Minibinder substitutions against a Rhodobacterales GNAT acetyltransferase

The target was a GNAT-family acetyltransferase from Rhodobacterales, possibly a single domain of the protein, with this sequence: MLDHHRRQIAFRVIHDTDRAFLRQVYAATREWEFTLTVWPEDEKRDFLQRQFEAQDLHYARAFPGAVRRIITLDGTDIGRLYIDRRDEVLHIIELSLLPAWQRRGIGTDILRSLLNEAHGGKVPVRLKVERTSPALRLYQRHGFRQTGSEGHHLSLEWRPDTRPREL

The starting design was a 71-residue helical minibinder: GIDAEALRREAKRVHATGNEDAAKAYKSYIDQQIDRNLADPNGSPRDFQLLRLAFRTLQEAIAVLQAKKDQ

This is the structural model for those sequences.
Amino acid sequence: MLDHHRRQIAFRVIHDTDRAFLRQVYAATREWEFTLTVWPEDEKRDFLQRQFEAQDLHYARAFPGAVRRIITLDGTDIGRLYIDRRDEVLHIIELSLLPAWQRRGIGTDILRSLLNEAHGGKVPVRLKVERTSPALRLYQRHGFRQTGSEGHHLSLEWRPDTRPREL
Amino acid sequence: GIDAEALRREAKRVHATGNEDAAKAYKSYIDQQIDRNLADPNGSPRDFQLLRLAFRTLQEAIAVLQAKKDQ
């Protein structure tokens, strides 16, 4: 018998007042990328804010029908999940957690839930990831395969179970 | 080798021009430099960070300019 106080992972609607939190998630997950360069703190903050706004514009144009959610753990906001469900594919646009919540299996649990959904719906899952991202190993361990590259970004795809027809 | 500080400064200048075609062309060039840095076993991690920041500056320029055209 295994009875732990399971912490509840949930997804909540994004309101206009959540924009500061979304910027925080964006900025916190990119802090490591500034460690070898010299930046005044306010200049770095302004740059990251502009980068978040630019990403937001890009996602709105590329995925106008995407579902965007804040990830919560026992009611605490811990990250963001953006997905685009189309008839023939599920796109994971963004799955990111604040650093304090990383490496606790939360991202894995969310990814597995999305793969279970895609399996039942008989659709592939697609995403883009940077070559240097730690998440690349996570995706590969779950059966994602590289389908392309554009510079330092990789396109990955997971397909629902199909029996191999050749060795 | 390559002067990543200079490339980052040039990316800022290109961003300031408001020229989408120039931003796209320079972003492609920066992306190639990132690829070369990552493929080089002696590639500078600091140069990677600088090149990545240059790439992001140009990506921002493109996204903002494209959004303005849609309005």
């Amino acid at each position: 018998m295994l009875d732990h106080h399971r912490r509840q992972i949930a997804f909540r609607v994004i309101h206009d007042t959540d924009r500061a939190f979304l910027r925080q998630v964006y900025a916190a997950t990119r802090e490591w990328e500034f460690t070898l360069t010299v930046w005044p703190e306010d200049e770095k903050r302004d740059f990251l804010q502009r980068q978040f706004e630019a990403q937001d514009l890009h996602y709105a144009r590329a995925f106008p029908g995407a579902v965007r959610r804040i990830i919560t753990l026992d009611g605490t906001d811990i990250g963001r999940l953006y997905i685009d469900r189309r008839d023939e594919v599920l796109h994971i646009i963004e799955l990111s957690l604040l650093p304090a919540w990383q490496r606790r299996g939360i991202g894995t649990d969310i990814l597995r839930s999305l793969l279970n959904e895609a399996h039942g719906g008989k659709v592939p899952v697609r995403l883009k990831v940077e070559r240097t991202s730690p998440a690349l190993r996570l995706y590969q361990r779950h059966g994602f395969r590289q389908t392309g590259s554009e510079g330092h970004h990789l396109s990955l795809e997971w397909r629902p179970d199909t029996r191999p027809r050749e060795l | 080798g390559i002067d990543a500080e200079a490339l980052r400064r040039e990316a800022k200048r290109v961003h300031a021009t408001g020229n989408e075609d120039a931003a796209k062309a320079y972003k492609s060039y920066i992306d190639q430099q990132i690829d070369r840095n990552l493929a080089d076993p002696n590639g500078s991690p600091r140069d990677f960070q600088l090149l990545r920041l240059a790439f992001r500056t140009l990506q921002e320029a493109i996204a903002v300019l494209q959004a303005k055209k849609d309005q």

The site on the target included a nonpolar patch around Phe34, Trp39 and Phe47, a helical face running from Arg50 to Arg61, and two loops bearing Arg131, Thr132, Gly151 and His152. The binder's third helix lay across the patch and the helical face, while its second helix met the two loops. Every structure and binding outcome described here was computed rather than measured. Each variant was built on the incumbent, meaning the best design up to that point, and compared with it.

The first variant had alanine in place of Ile34 and glutamate in place of Gln49. Ile34, on the second helix, had rested against target His152, while Gln49, on the third, had hydrogen-bonded to target Thr35 and the backbone of Trp32 and Leu36. This variant was predicted to bind far less tightly than the incumbent. No reliable binding pose emerged. Glutamate cannot donate hydrogen bonds as glutamine does, and alanine offers little packing surface, so either substitution could have been responsible.

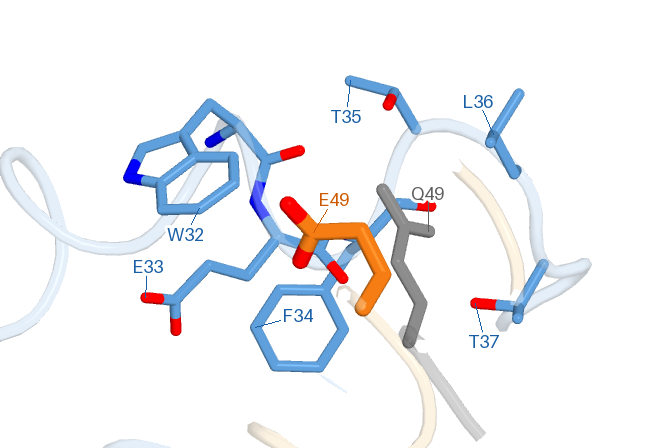
Glutamate in place of Gln49, overlaid on the earlier pose near target Trp32, Thr35 and Leu36, with the old side chain gray, the new one orange and target residues blue. In every panel, a dashed line is a polar contact in that particular model; the description keeps to bonds found in a majority of the models.

Next came alanine in place of Gln49 and aspartate in place of Leu53. The leucine, one turn beyond the hydrogen-bonding glutamine, had nestled against target Phe34, Trp39 and Phe47. The pair rendered the binder much less potent in predicted binding. The complex could not be modelled with confidence, plausibly because a charge now faced aromatic rings and the glutamine's amide was gone.

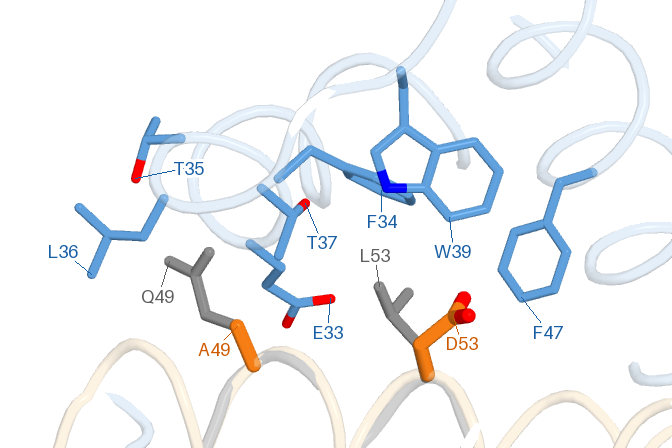
Alanine in place of Gln49 and aspartate in place of Leu53, overlaid on the earlier pose near target Phe34, Leu36, Trp39 and Phe47.

Histidine was tried in place of Arg46, a third-helix residue that had touched target Leu36 and hydrogen-bonded to its backbone. The substitution made the design bind worse in the prediction. The binder shifted, its histidine bonded to target Glu150, and its Asp31 lost hold of target Gly151 and His152. The long arginine may have helped keep the helix in register.

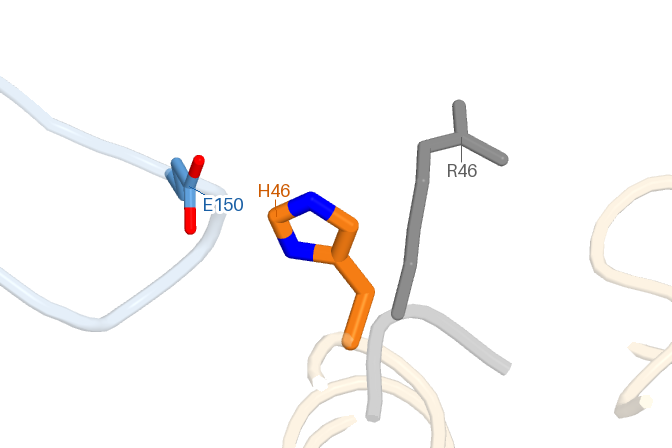
Histidine in place of Arg46 near target Glu150, with the old binder overlaid on the new pose.

Another variant put lysine in place of both Arg52 and Ala67 on the third helix. Arg52 had formed salt bridges with target Glu33 and Glu130, and Ala67 had touched target Leu57. Applied to the incumbent, the pair was predicted to disfavor binding. In a different pose, Lys52 kept the bridge to Glu130 and bonded to target His153, while Lys67 found no stable partner. Lysine probably spans two carboxylates less well than arginine, although the lost packing at position 67 may also have mattered.

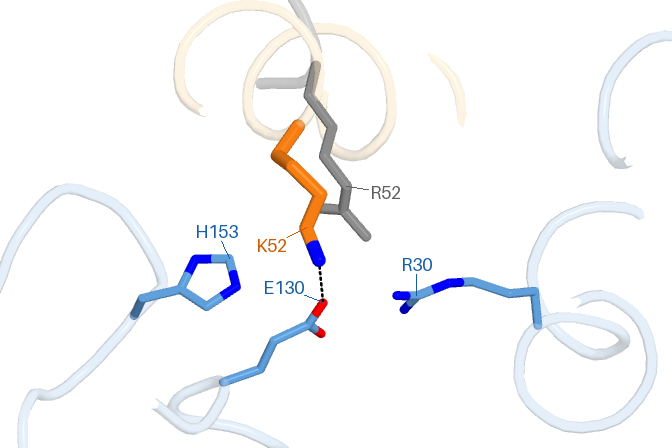
Lysine in place of Arg52 near target Arg30, Glu130 and His153, with the old binder overlaid on the new pose.

Threonine then went in place of Ile34, which had leaned on target His152. Carrying it, the binder was predicted to bind worse than the incumbent. The pose moved, Thr34 met target Arg50, and binder Asp31 lost its hydrogen bonds to His152. A larger nonpolar side chain here seemed to help seat the second helix against that loop.

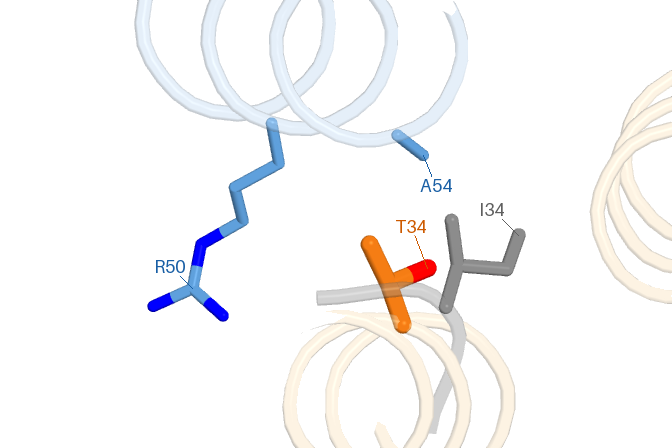
Threonine in place of Ile34 near target Arg50 and Ala54, with the old binder overlaid on the new pose.

Methionine in place of Asp35 was paired with arginine in place of Glu60. Asp35, on the second helix, had formed a salt bridge with target Arg131 and touched Gly151. Glu60, on the third, had bridged to target Arg50, hydrogen-bonded to Gln51 and touched Ala54. The variant was dropped, with far worse predicted binding. It yielded no dependable pose. Repulsion between the new arginine and target Arg50 was a plausible cause, though this pairing could not separate the two substitutions.

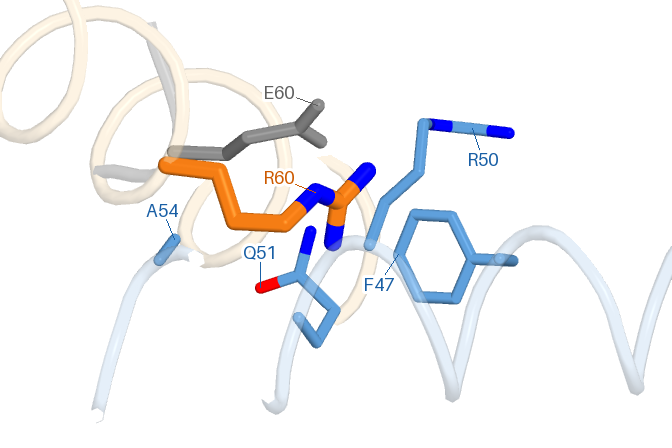
Arginine in place of Glu60, overlaid on the earlier pose near target Arg50, Gln51 and Ala54.

The next variant had isoleucine in place of Gln49, which had bonded to the target backbone, and valine in place of Leu53, which had covered the aromatic patch. It was expected to bind less tightly than the incumbent. Ile49 lay against target Trp32, Glu33 and Leu36 without hydrogen bonds, and Val53 reached target Trp39 and Phe47 but no longer Phe34. Either the missing bonds or the shorter reach could have accounted for the decline.

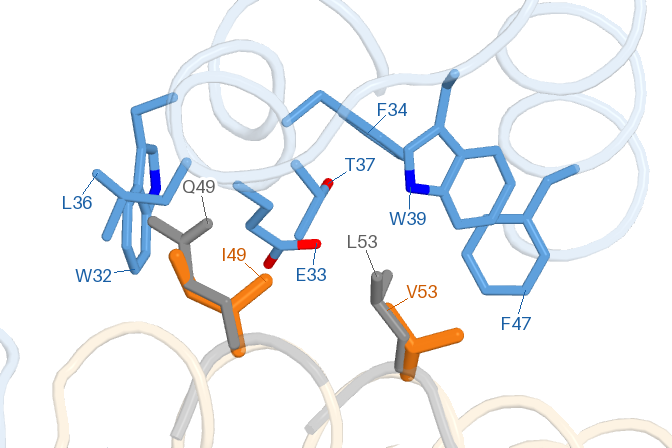
Isoleucine in place of Gln49 and valine in place of Leu53, near target Trp32, Phe34, Leu36, Trp39 and Phe47.

Glutamate in place of Leu38 was combined with arginine in place of Glu60. Leu38, on the second helix, had contacted target Arg131 and Thr132, and Glu60 had paired with target Arg50. Together they rendered the binder far less potent in computed binding. Glu38 gained a salt bridge to Arg131, while Arg60 kept the hydrogen bond to target Gln51 but lay against the like-charged Arg50. The new ion pair apparently did not make up for the lost bridge and leucine packing.

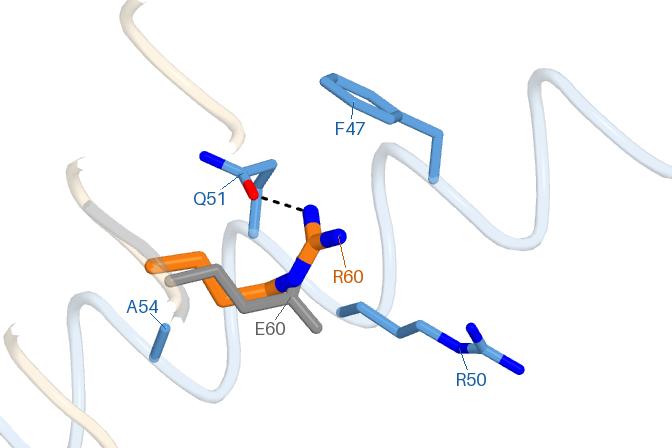
Arginine in place of Glu60, near target Arg50, Gln51 and Ala54.

Valine was tried in place of Thr57, a third-helix residue that had only grazed target Phe47 and Gln51. It made the design bind much worse in the prediction. Val57 settled against Phe47, while binder Asp31 traded its hydrogen bonds to target His152 for one to the Gly151 backbone. These modest changes did not readily explain so large a loss.

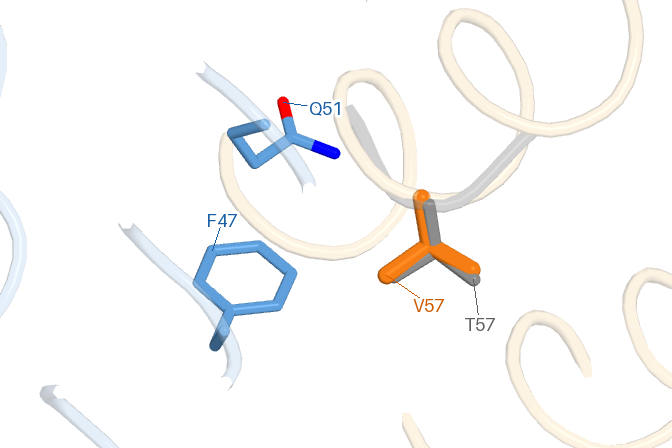
Valine in place of Thr57, near target Phe47 and Gln51.

Leucine was tried in place of Asp35, the salt-bridge partner of target Arg131 and a neighbor of Gly151. Applied to the incumbent, it was predicted to favor binding strongly, and it was carried forward. Leu35 fitted against target Arg131, Gly151 and now His152, although binder Arg56 lost a backbone hydrogen bond to target Gln51. Nonpolar packing across both loops was probably worth more than a salt bridge that had to compete with water.

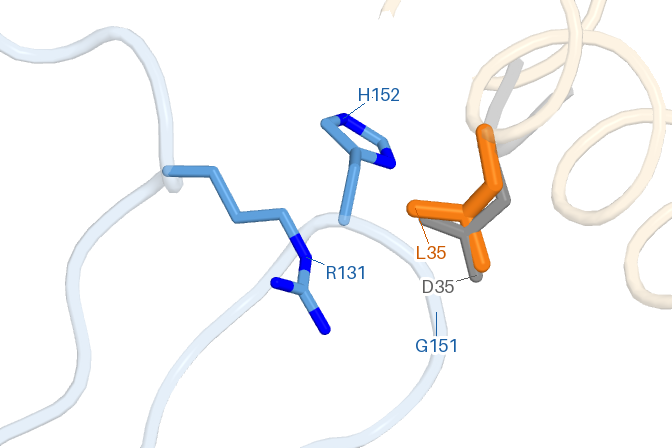
Leucine in place of Asp35, near target Arg131, Gly151 and His152.

On the Leu35 incumbent, tyrosine went in place of both Leu38, which had touched target Thr132, and Arg46, which had bonded to the backbone of target Leu36. Carrying both, the binder was modelled as binding far worse. Tyr38 still met Thr132, and Tyr46 lay against target Leu36 and Thr37 without the hydrogen bond. Binder Gln49 also lost a bond to the target Thr35 backbone. The loss of polar anchoring may have been costly, though the added bulk at position 38 could not be ruled out.

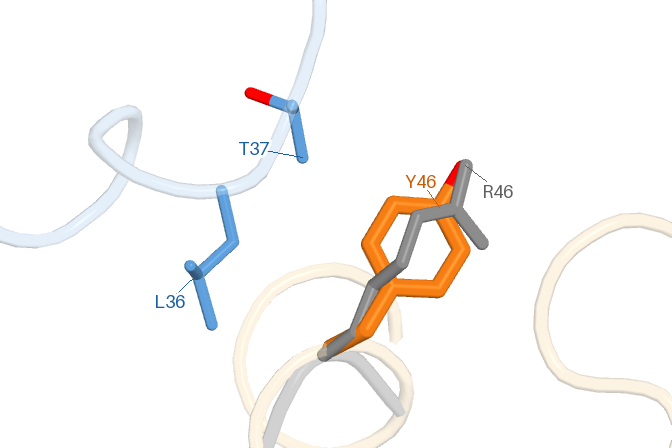
Tyrosine in place of Arg46, near target Leu36 and Thr37.

Aspartate in place of Glu60 shortened the side chain that had reached target Arg50 and Gln51, while keeping its charge. The variant was set aside, as its predicted binding was far worse. Asp60 touched target Gln51 and Ala54 but made neither the salt bridge nor the hydrogen bond. This suggested that the position needed reach as well as negative charge.

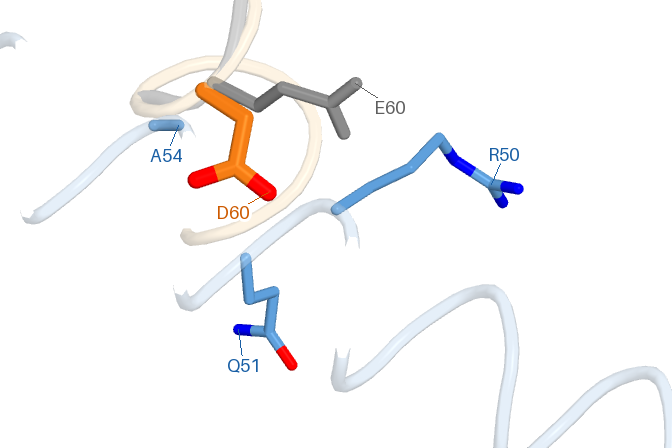
Aspartate in place of Glu60, near target Arg50, Gln51 and Ala54.

Toward the end of the third helix, tyrosine went in place of Gln66 and isoleucine in place of Ala67. Gln66 had hydrogen-bonded to target Arg61, and Ala67 had touched target Leu57. This variant was computed to bind much less tightly than the incumbent. Both new residues kept the same neighbors, but the hydrogen bond disappeared. Crowding was possible, although the contacts did not explain the size of the drop.

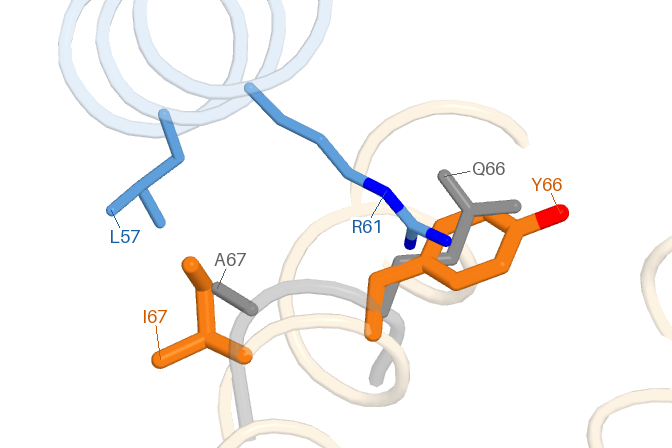
Tyrosine in place of Gln66 and isoleucine in place of Ala67, near target Leu57 and Arg61.

Arginine was then tried alone in place of Glu60, the partner of target Arg50 and Gln51. It rendered the binder far less potent in predicted binding, and no trustworthy pose was found. The charge reversal was thus sufficient on this incumbent, likely through repulsion from Arg50, and may well have burdened both earlier pairs that contained it.

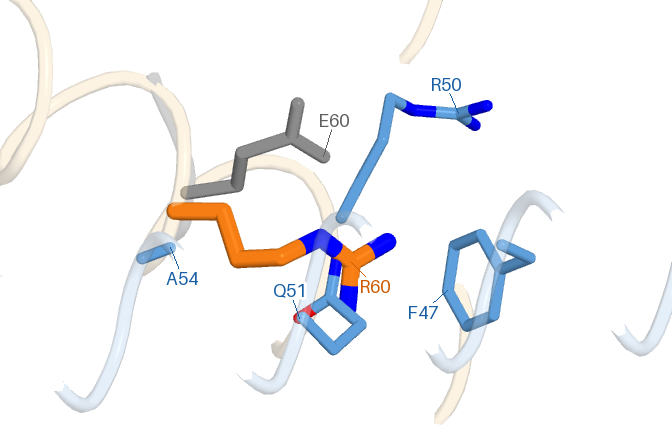
Arginine in place of Glu60, overlaid on the earlier pose near target Phe47, Arg50, Gln51 and Ala54.

Phenylalanine in place of Leu53 came with isoleucine in place of Ala63, both on the third helix. Leu53 had contacted target Phe34, Trp39 and Phe47, and Ala63 only target Ala54. The pair made the design bind better in the prediction, and both joined Leu35 in the incumbent. Phe53 kept the aromatic neighbors and added target Thr37, while Ile63 extended to target Leu57 and His58. Binder Gln49 exchanged a backbone bond at target Thr35 for one at Glu33, and binder Gln66 lost its bond to target Arg61. Fuller nonpolar packing was the likely benefit, but neither substitution could be credited alone.

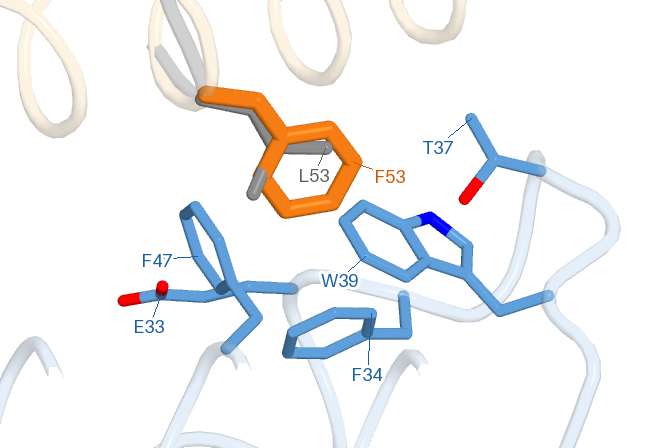
Phenylalanine in place of Leu53, near target Phe34, Thr37, Trp39 and Phe47.

Valine was tried in place of Phe55, a third-helix residue that had rested on target His152 and His153. Applied to the incumbent, it was predicted to be roughly neutral for binding and was not adopted. Val55 only brushed His152, and binder Asp31 and Leu35 lost their contacts with that histidine. The contacts did not explain why these losses cost so little.

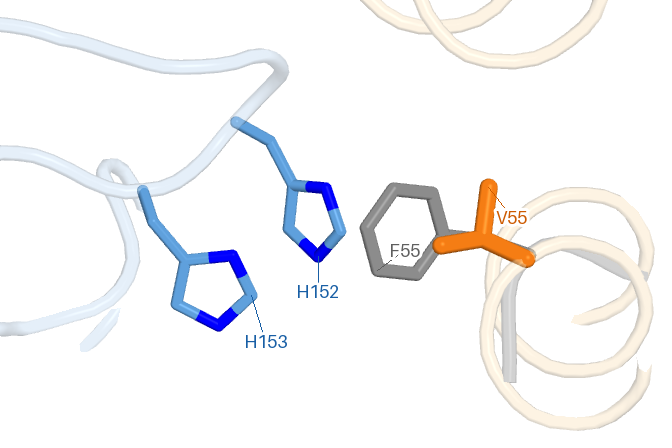
Valine in place of Phe55, near target His152 and His153.

The best design overall carried leucine in place of Asp35, phenylalanine in place of Leu53 and isoleucine in place of Ala63. It had a confidently modelled interface and was predicted to bind far better than the starting design. Its sequence was: GIDAEALRREAKRVHATGNEDAAKAYKSYIDQQILRNLADPNGSPRDFQLLRFAFRTLQEAIIVLQAKKDQ

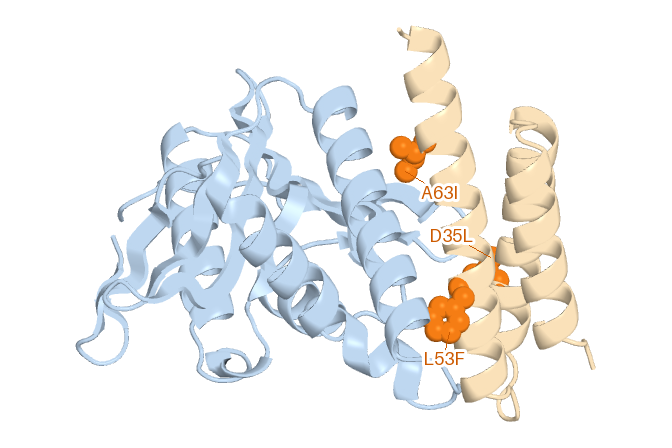
The whole final complex, with the target pale blue, the binder pale orange and the side chains that differ from the start as orange spheres.

Overall, the predictions favored broad nonpolar packing held in place by polar side chains of sufficient reach. On the binder's second helix, that meant Ile34 and Leu35 against the target's Arg131 and His152 loops. On the third, it meant Phe53 on the target's aromatic patch together with Ile63 beside target Ala54, Leu57 and His58. The clearest polar preference was for glutamate at binder position 60, facing target Arg50 and Gln51. The predictions also favored keeping binder Arg46 and, on evidence from paired substitutions only, Gln49 for bonding to the target backbone and Arg52 for bridging target Glu33 and Glu130. Binder position 55 tolerated valine. The predictions argued against arginine or aspartate at binder position 60, threonine at 34, histidine at 46 and valine at 57, and against the tested pairs that shrank or charged position 53, replaced Leu38, or enlarged positions 66 and 67.